The target is a DUF1844 domain-containing protein from an Armatimonadota bacterium.

Target sequence: MDRTEQGPLQVHDVIALMLDQMAGIAWQKLGLHPDPITGTTHADLAQAKVAIDLCAHLAGLIHPRLDPADQRQIDNLLNDLRANYMQRT

Starting nanobody, numbered sequentially along the chain: QVQLVETGGGLVQAGGSLRLSCAASGRSISDYGMAWFRQAPGTEREFVALITESWIRLYADSVKGRFVISRDNDKNMAYLQMNSLKSEDTAIYYCGAIDPNKLYGYRSPDAYDYWGQGTQVTVSS

Modelled complex:
Amino acid sequence: MDRTEQGPLQVHDVIALMLDQMAGIAWQKLGLHPDPITGTTHADLAQAKVAIDLCAHLAGLIHPRLDPADQRQIDNLLNDLRANYMQRT
Amino acid sequence: QVQLVETGGGLVQAGGSLRLSCAASGRSISDYGMAWFRQAPGTEREFVALITESWIRLYADSVKGRFVISRDNDKNMAYLQMNSLKSEDTAIYYCGAIDPNKLYGYRSPDAYDYWGQGTQVTVSS
Repeated sequence: MDRTEQGPLQVHDVIALMLDQMAGIAWQKLGLHPDPITGTTHADLAQAKVAIDLCAHLAGLIHPRLDPADQRQIDNLLNDLRANYMQRT
Repeated sequence: QVQLVETGGGLVQAGGSLRLSCAASGRSISDYGMAWFRQAPGTEREFVALITESWIRLYADSVKGRFVISRDNDKNMAYLQMNSLKSEDTAIYYCGAIDPNKLYGYRSPDAYDYWGQGTQVTVSS
């Protein structure tokens, strides 16, 4: 696969992708997106909290390295996740 | 099936700007990550920028700070704003769509399910 590589993976880029995927899981556990295995919505707020807390930690690791537009989008994501969590507790 | 068509390429002076557009049809891009790659003659297709289905943007080091990827899901469009262009940016630019389940392969052309035909960008010194 030498022809497809663009140099080594960067840890902060991977952290950003981990944040993206964990946010998707947070929406699923809030019951706002379908579960990828069952295809139905199913709230589990204990797991939603775990996912949201991890999103916040991952965001903290990458936030200072982002331009202001990306920083604002991550802030909005976290605010939206937290607000939806609070509304259901 | 997603069909992708790039536009906006052309000839520009070094230091100038161009905005590339990627029009999608067949399906909404809201379910995909969207990326730009580029290929100069005699080279492999190299990663330029990714915007995930929601909001995460990643860039190749060579374009960071100069290029801005964006998307408009309502218009089914992705864009690449290219500023402070250099002769090294001369290439055919390709728009690609990637399933979110493959995102860790975002730098590899092989991870992308759909490609446009490409648009030529030529930066003169």

All structures here, and every verdict on whether binding rose, fell or held, came from computation rather than measurement.

The first design made the substitution W55T in CDR2 and was expected to bind about as well as the starting nanobody, which remained the reference. Trp55 had rested against the target's Gln73, whereas the much smaller threonine hydrogen-bonded to it. The binder shifted, and its Phe47 lost contact with target Gln6. The big indole ring appeared to be dispensable.

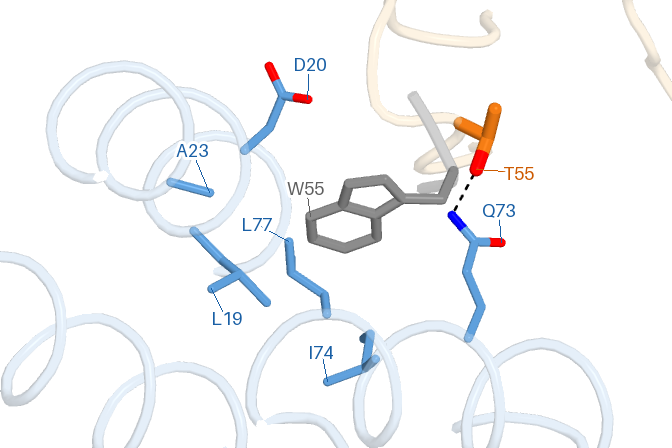
W55T near target Gln73, Ile74 and Leu77, with the old side chain gray, the new one orange and target residues blue. Dashes in these pictures mark polar contacts in a single prediction; only those that persist from model to model count as bonds in the text.

D110I, in CDR3, left predicted binding essentially unchanged, and the reference stayed. Neither aspartate nor isoleucine made lasting contact with the target, which probably explains why trading a charge for a hydrophobic group mattered so little. Binder Phe47 again came away from target Gln6.

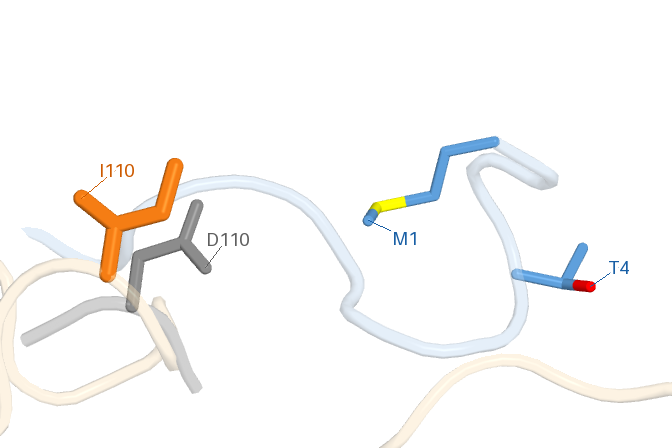
D110I, shown with target Met1 and Thr4.

W55D gave what was expected to be a stronger binder, and it became the reference. Aspartate lay against target Gln73 as tryptophan had, and the contact between binder Phe47 and target Gln6 disappeared here too. These contacts do not explain the gain.

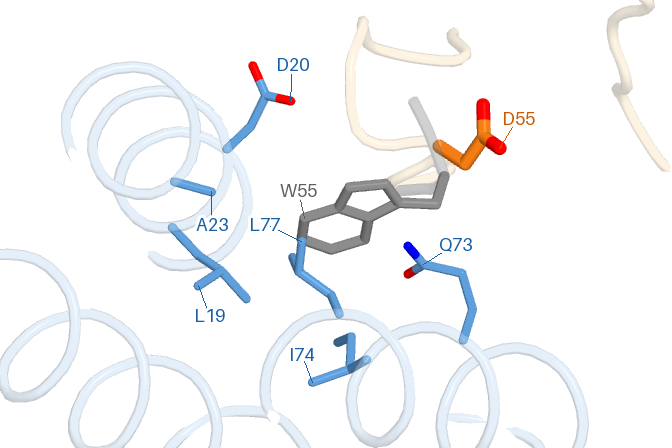
W55D with target Asp20, Gln73, Ile74 and Leu77.

With I56W added, the nanobody was expected to be a much weaker binder. Ile56 had nestled among Ala16, Leu19, Asp20 and Ile74 on the target's helices, while the tryptophan design could not be placed reliably. That largely aliphatic patch seems to suit a branched hydrocarbon side chain and probably lacks room for an indole.

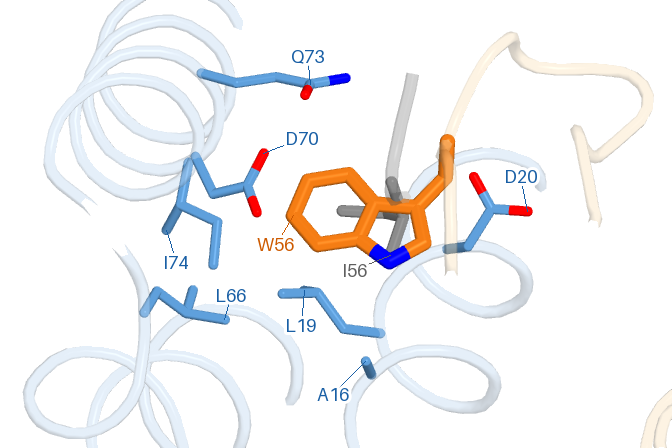
I56W among target Ala16, Leu19, Asp20 and Ile74.

Pairing L58G in CDR2 with R107S in CDR3 produced a far weaker predicted binder. Leu58 had covered target Asp13 and Leu17. Arg107 had hydrogen-bonded to the backbone of the target loop at Gln6, Gly7 and Pro8, and leaned on Leu9. No dependable binding mode emerged. Glycine and serine are probably too short to do those jobs, although the blame cannot be divided between them.

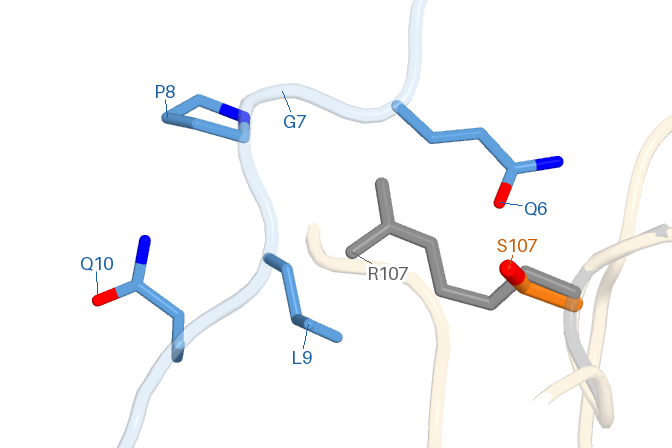
R107S, overlaid on the earlier design's pose, with the target's Gln6 to Gln10.

The Y104S design was expected to be a weaker binder than the reference. In CDR3, the ring of Tyr104 had lain across target Val14 and Leu17, and with serine the binder's position became uncertain. Serine keeps a hydroxyl but has no ring, suggesting that this helix face needs hydrophobic cover.

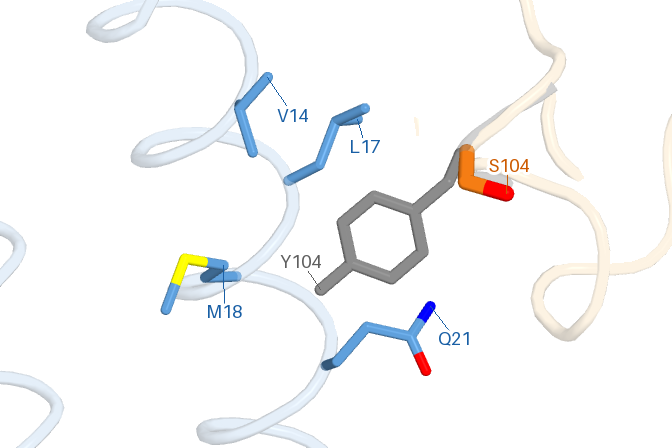
Y104S with target Val14, Leu17, Met18 and Gln21.

S54Q and Y104F together were expected to make a much stronger binder, and both joined Asp55 in the new reference. Ser54 had used its side chain to hydrogen-bond to target Asp20. Glutamine gave up that bond but kept the backbone hydrogen bonds to target Asp20 and Gln73, and it reached far enough to touch Ala23 and hydrogen-bond to Trp27.

Binder Phe104 held on to target Val14 and Leu17 and added Met18 and Gln21, perhaps because a ring without a hydroxyl settles more easily on this mostly nonpolar surface. Either substitution, or both, could account for the gain.

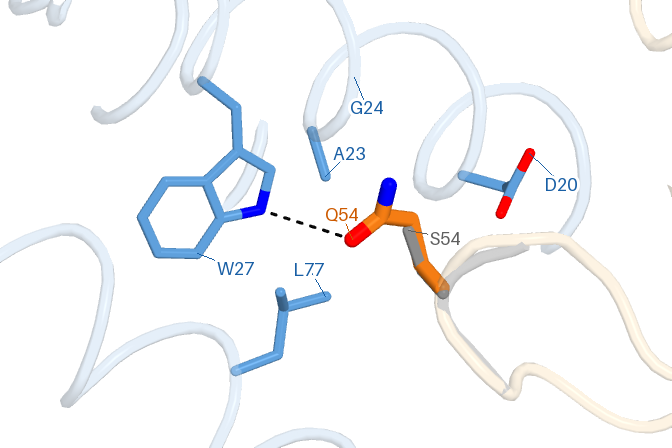
S54Q with target Asp20, Ala23, Gly24 and Trp27.

A design combining L58Y and Y106M was predicted to bind much more weakly. Binder Leu58 and Tyr106 had both pressed against target Leu17, with Leu58 also meeting Asp13, and no convincing complex was found after the change. Extra bulk at 58 or the missing ring at 106 may have spoiled the fit around that shared leucine.

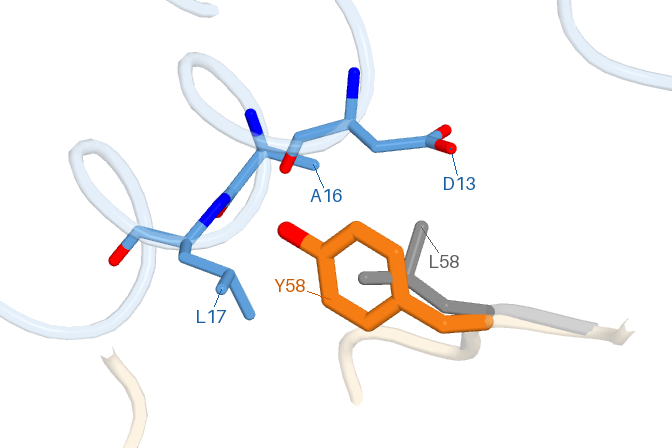
L58Y, overlaid on the earlier design's pose, with target Asp13, Ala16 and Leu17.

E53R, a charge reversal in CDR2, was expected to yield a stronger binder and was carried forward. Glu53 had put a negative charge close to the target's Asp20. Arginine only brushed Asp20 and His33 on the target, so the benefit more likely came from relieving repulsion than from a firm new interaction.

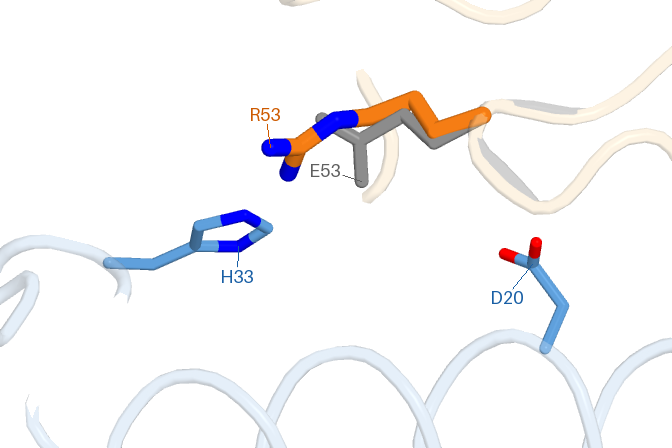
E53R with target Asp20 and His33.

Predicted binding fell sharply with I56V plus Y106L. Ile56 had been in contact with target Ala16, Leu19 and Asp20, and Tyr106 with target Leu17, but the new design had no trustworthy placement. Both replacements are hydrophobic yet smaller, which suggests that size and shape matter at one or both sites.

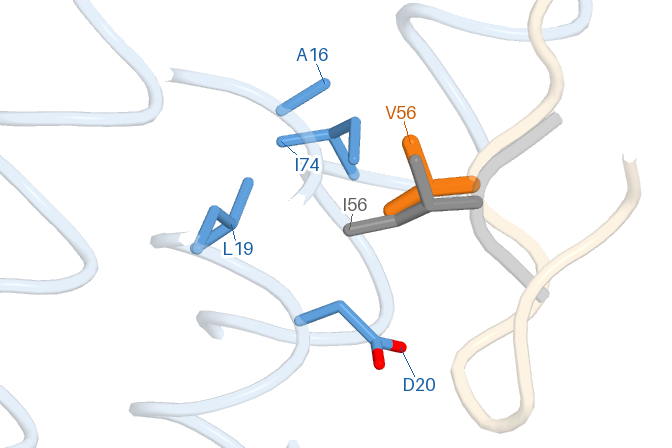
I56V with target Ala16, Leu19, Asp20 and Ile74.

Next came Q54S with F104D, expected to be a weaker binder. Serine regained its side-chain hydrogen bond to target Asp20 but no longer reached Ala23 or Trp27. Asp104 kept none of phenylalanine's contacts with target Val14, Leu17 and Met18, and binder Pro100 lost its backbone hydrogen bond to target Gln21. A carboxylate is a plausible misfit on that greasy patch, though its effect was not isolated.

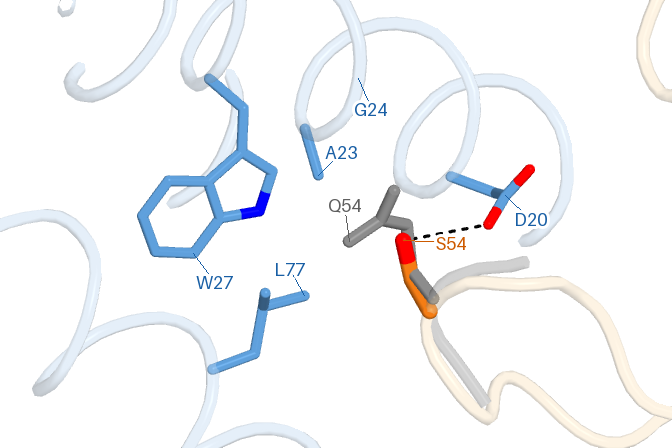
Q54S with target Asp20, Ala23 and Trp27.

L58W on its own was expected to give a far weaker binder. Leucine had fitted against target Asp13 and Leu17, whereas tryptophan left the complex poorly defined. The position probably has little spare room. This agrees with the glycine and tyrosine designs in pointing to a medium-sized side chain, although each of those carried a second substitution.

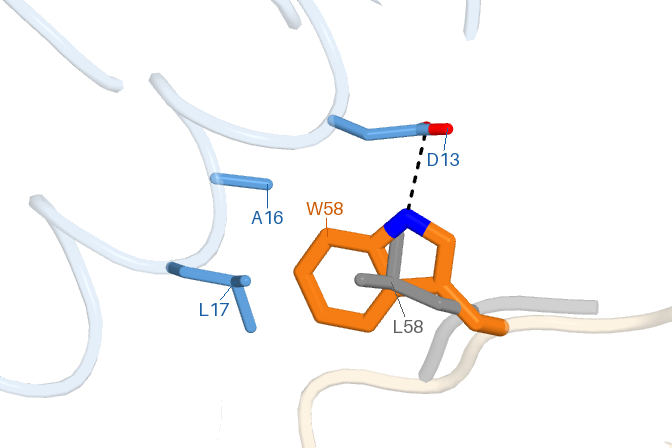
L58W with target Asp13, Ala16 and Leu17.

For L50H with Y106T, the prediction was much weaker binding. His50 only grazed target Leu17, as leucine had, and Thr106 still met it in tyrosine's place, but the binder moved. Its Ile56 left target Ala16, its Leu58 left Leu17, and its Arg107 lost the hydrogen bond to Gly7. New contacts from binder Arg53, Arg57 and Asn101 to target Asp20, Asp70 and Gln21, respectively, apparently could not compensate.

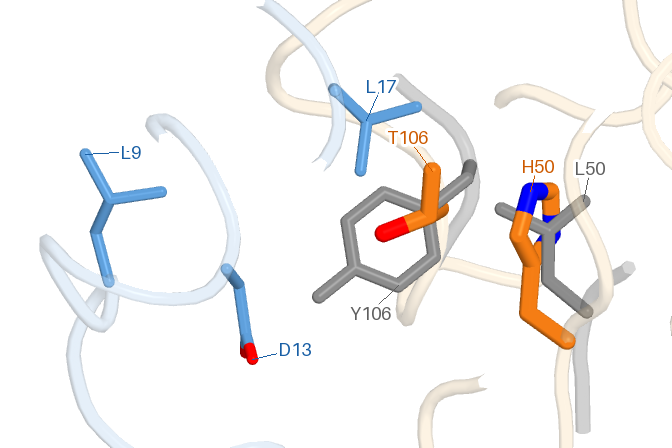
Y106T and L50H with target Leu9, Asp13 and Leu17.

The CDR2 substitution T52I was expected to make a much weaker binder. Thr52 had hydrogen-bonded to target Asp20. Isoleucine touched both Asp20 and Leu17 but could not supply that bond, and the binder shifted, separating its Ile56 from target Ala16. Covering a carboxylate while removing its hydrogen-bond partner is usually costly, and may have been so here.

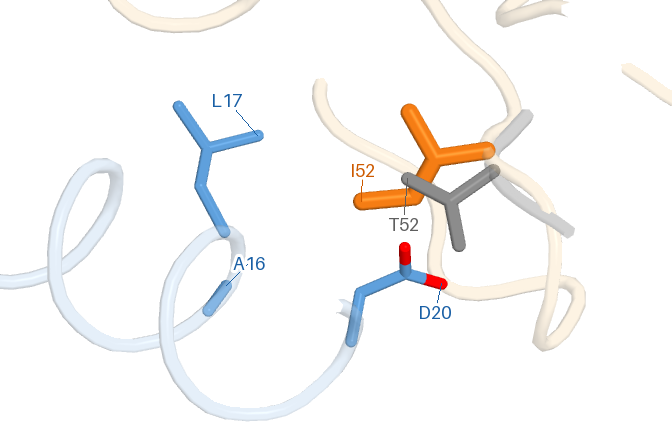
T52I with target Ala16, Leu17 and Asp20.

R53K was predicted to bind about as well as the reference, so arginine stayed. Lysine kept a glancing contact with target Asp20 and dropped the one with His33. That fits the idea that avoiding a negative charge here matters more than which basic residue is used.

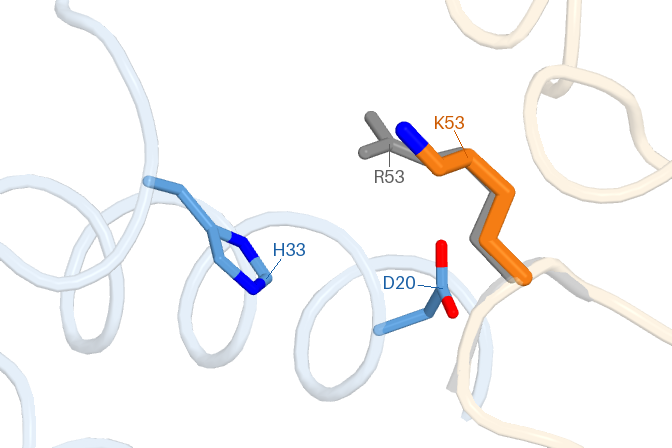
R53K with target Asp20 and His33.

A weaker binder was expected from R57I. Arg57 in CDR2 had formed a salt bridge with target Asp70, which the shorter, uncharged isoleucine hardly reached. Losing the charge pair is the likeliest cause.

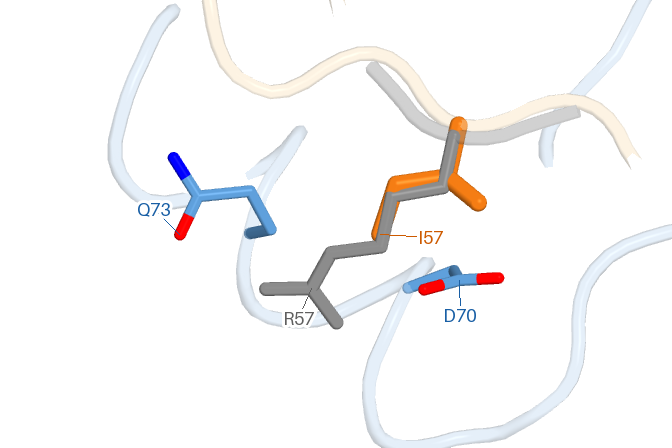
R57I with target Asp70 and Gln73.

The L50F design was expected to be a much weaker binder. Both side chains made only marginal contact with target Leu17, and the differences appeared elsewhere. Binder Leu103 picked up target Gln21, but binder Ile56 lost Ala16 and Arg107 lost its bond to the Gly7 backbone. The same losses had accompanied His50, so Leu50 may help to position the residues that do the binding.

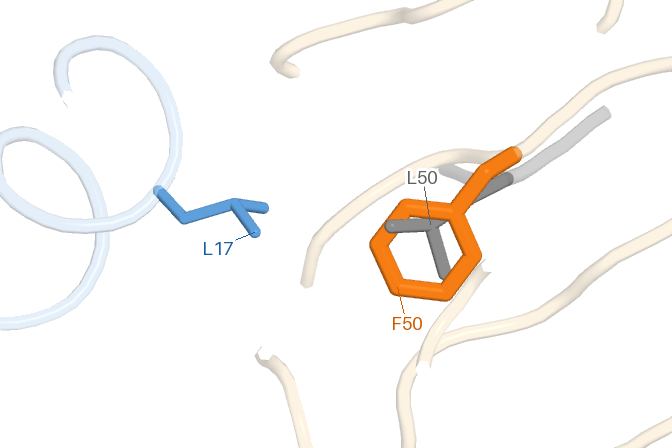
L50F with target Leu17.

Changing neighboring CDR3 residues with L103F and F104Y weakened predicted binding. Phe103 met target Leu17 just as leucine had. Tyr104 retained target Val14 but lost Leu17 and Met18, while binder Tyr106 gained a hydrogen bond to target Asp13. The reduced coverage again hints that phenylalanine suits 104 better than tyrosine, though Phe103 may have contributed.

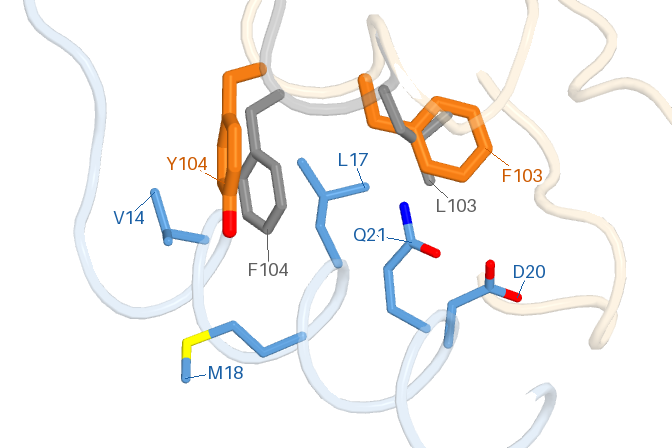
F104Y and L103F with target Val14, Leu17, Met18 and Gln21.

With D55L, the nanobody was expected to be a stronger binder, and it became the reference. Leucine sat against target Gln73 as aspartate had, and binder Phe104 regained contact with target Gln21. Hydrophobicity alone is an unlikely explanation, since aspartate had outdone tryptophan, and the local contacts leave the preference unexplained.

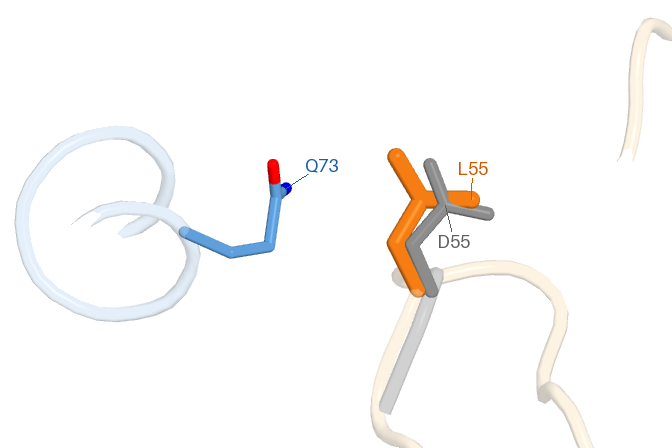
D55L with target Gln73.

That design was the best overall. It carried E53R, S54Q, W55L and Y104F relative to the starting nanobody and was expected to be a much stronger binder, with a confidently modelled interface.

Final sequence: QVQLVETGGGLVQAGGSLRLSCAASGRSISDYGMAWFRQAPGTEREFVALITRQLIRLYADSVKGRFVISRDNDKNMAYLQMNSLKSEDTAIYYCGAIDPNKLFGYRSPDAYDYWGQGTQVTVSS

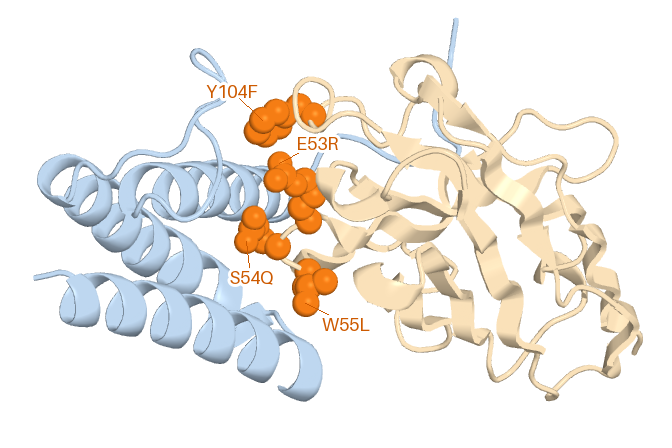
The final complex, with the target pale blue, the binder pale orange and side chains that differ from the start as orange spheres.

Against this target, the predictions favor closely fitted hydrophobic side chains around the helix bearing Leu17. On the binder, that means Ile56 against target Ala16, Leu19 and Ile74; Leu58, Leu103 and Tyr106 around target Leu17; and Phe104 across target Val14, Leu17, Met18 and Gln21. The evidence for 103 and 106 is less direct, because they were only changed in pairs.

Near target Asp20, they favor a small hydrogen-bond donor such as threonine at binder position 52 and a basic residue at 53. Glutamine at 54, which reaches target Trp27, was favored in company with Phe104. Binder Arg57 supplies a positive partner for target Asp70, and Arg107 donates hydrogen bonds to the target's N-terminal loop. Position 55 tolerated varied side chains, with leucine the best of those tried.

The predictions argue against tryptophan at binder positions 56 or 58, an aromatic replacement for Leu50, a small polar residue at 104, an acid at 53, and nonpolar replacements that sacrifice the hydrogen bond at 52 or the salt bridge at 57.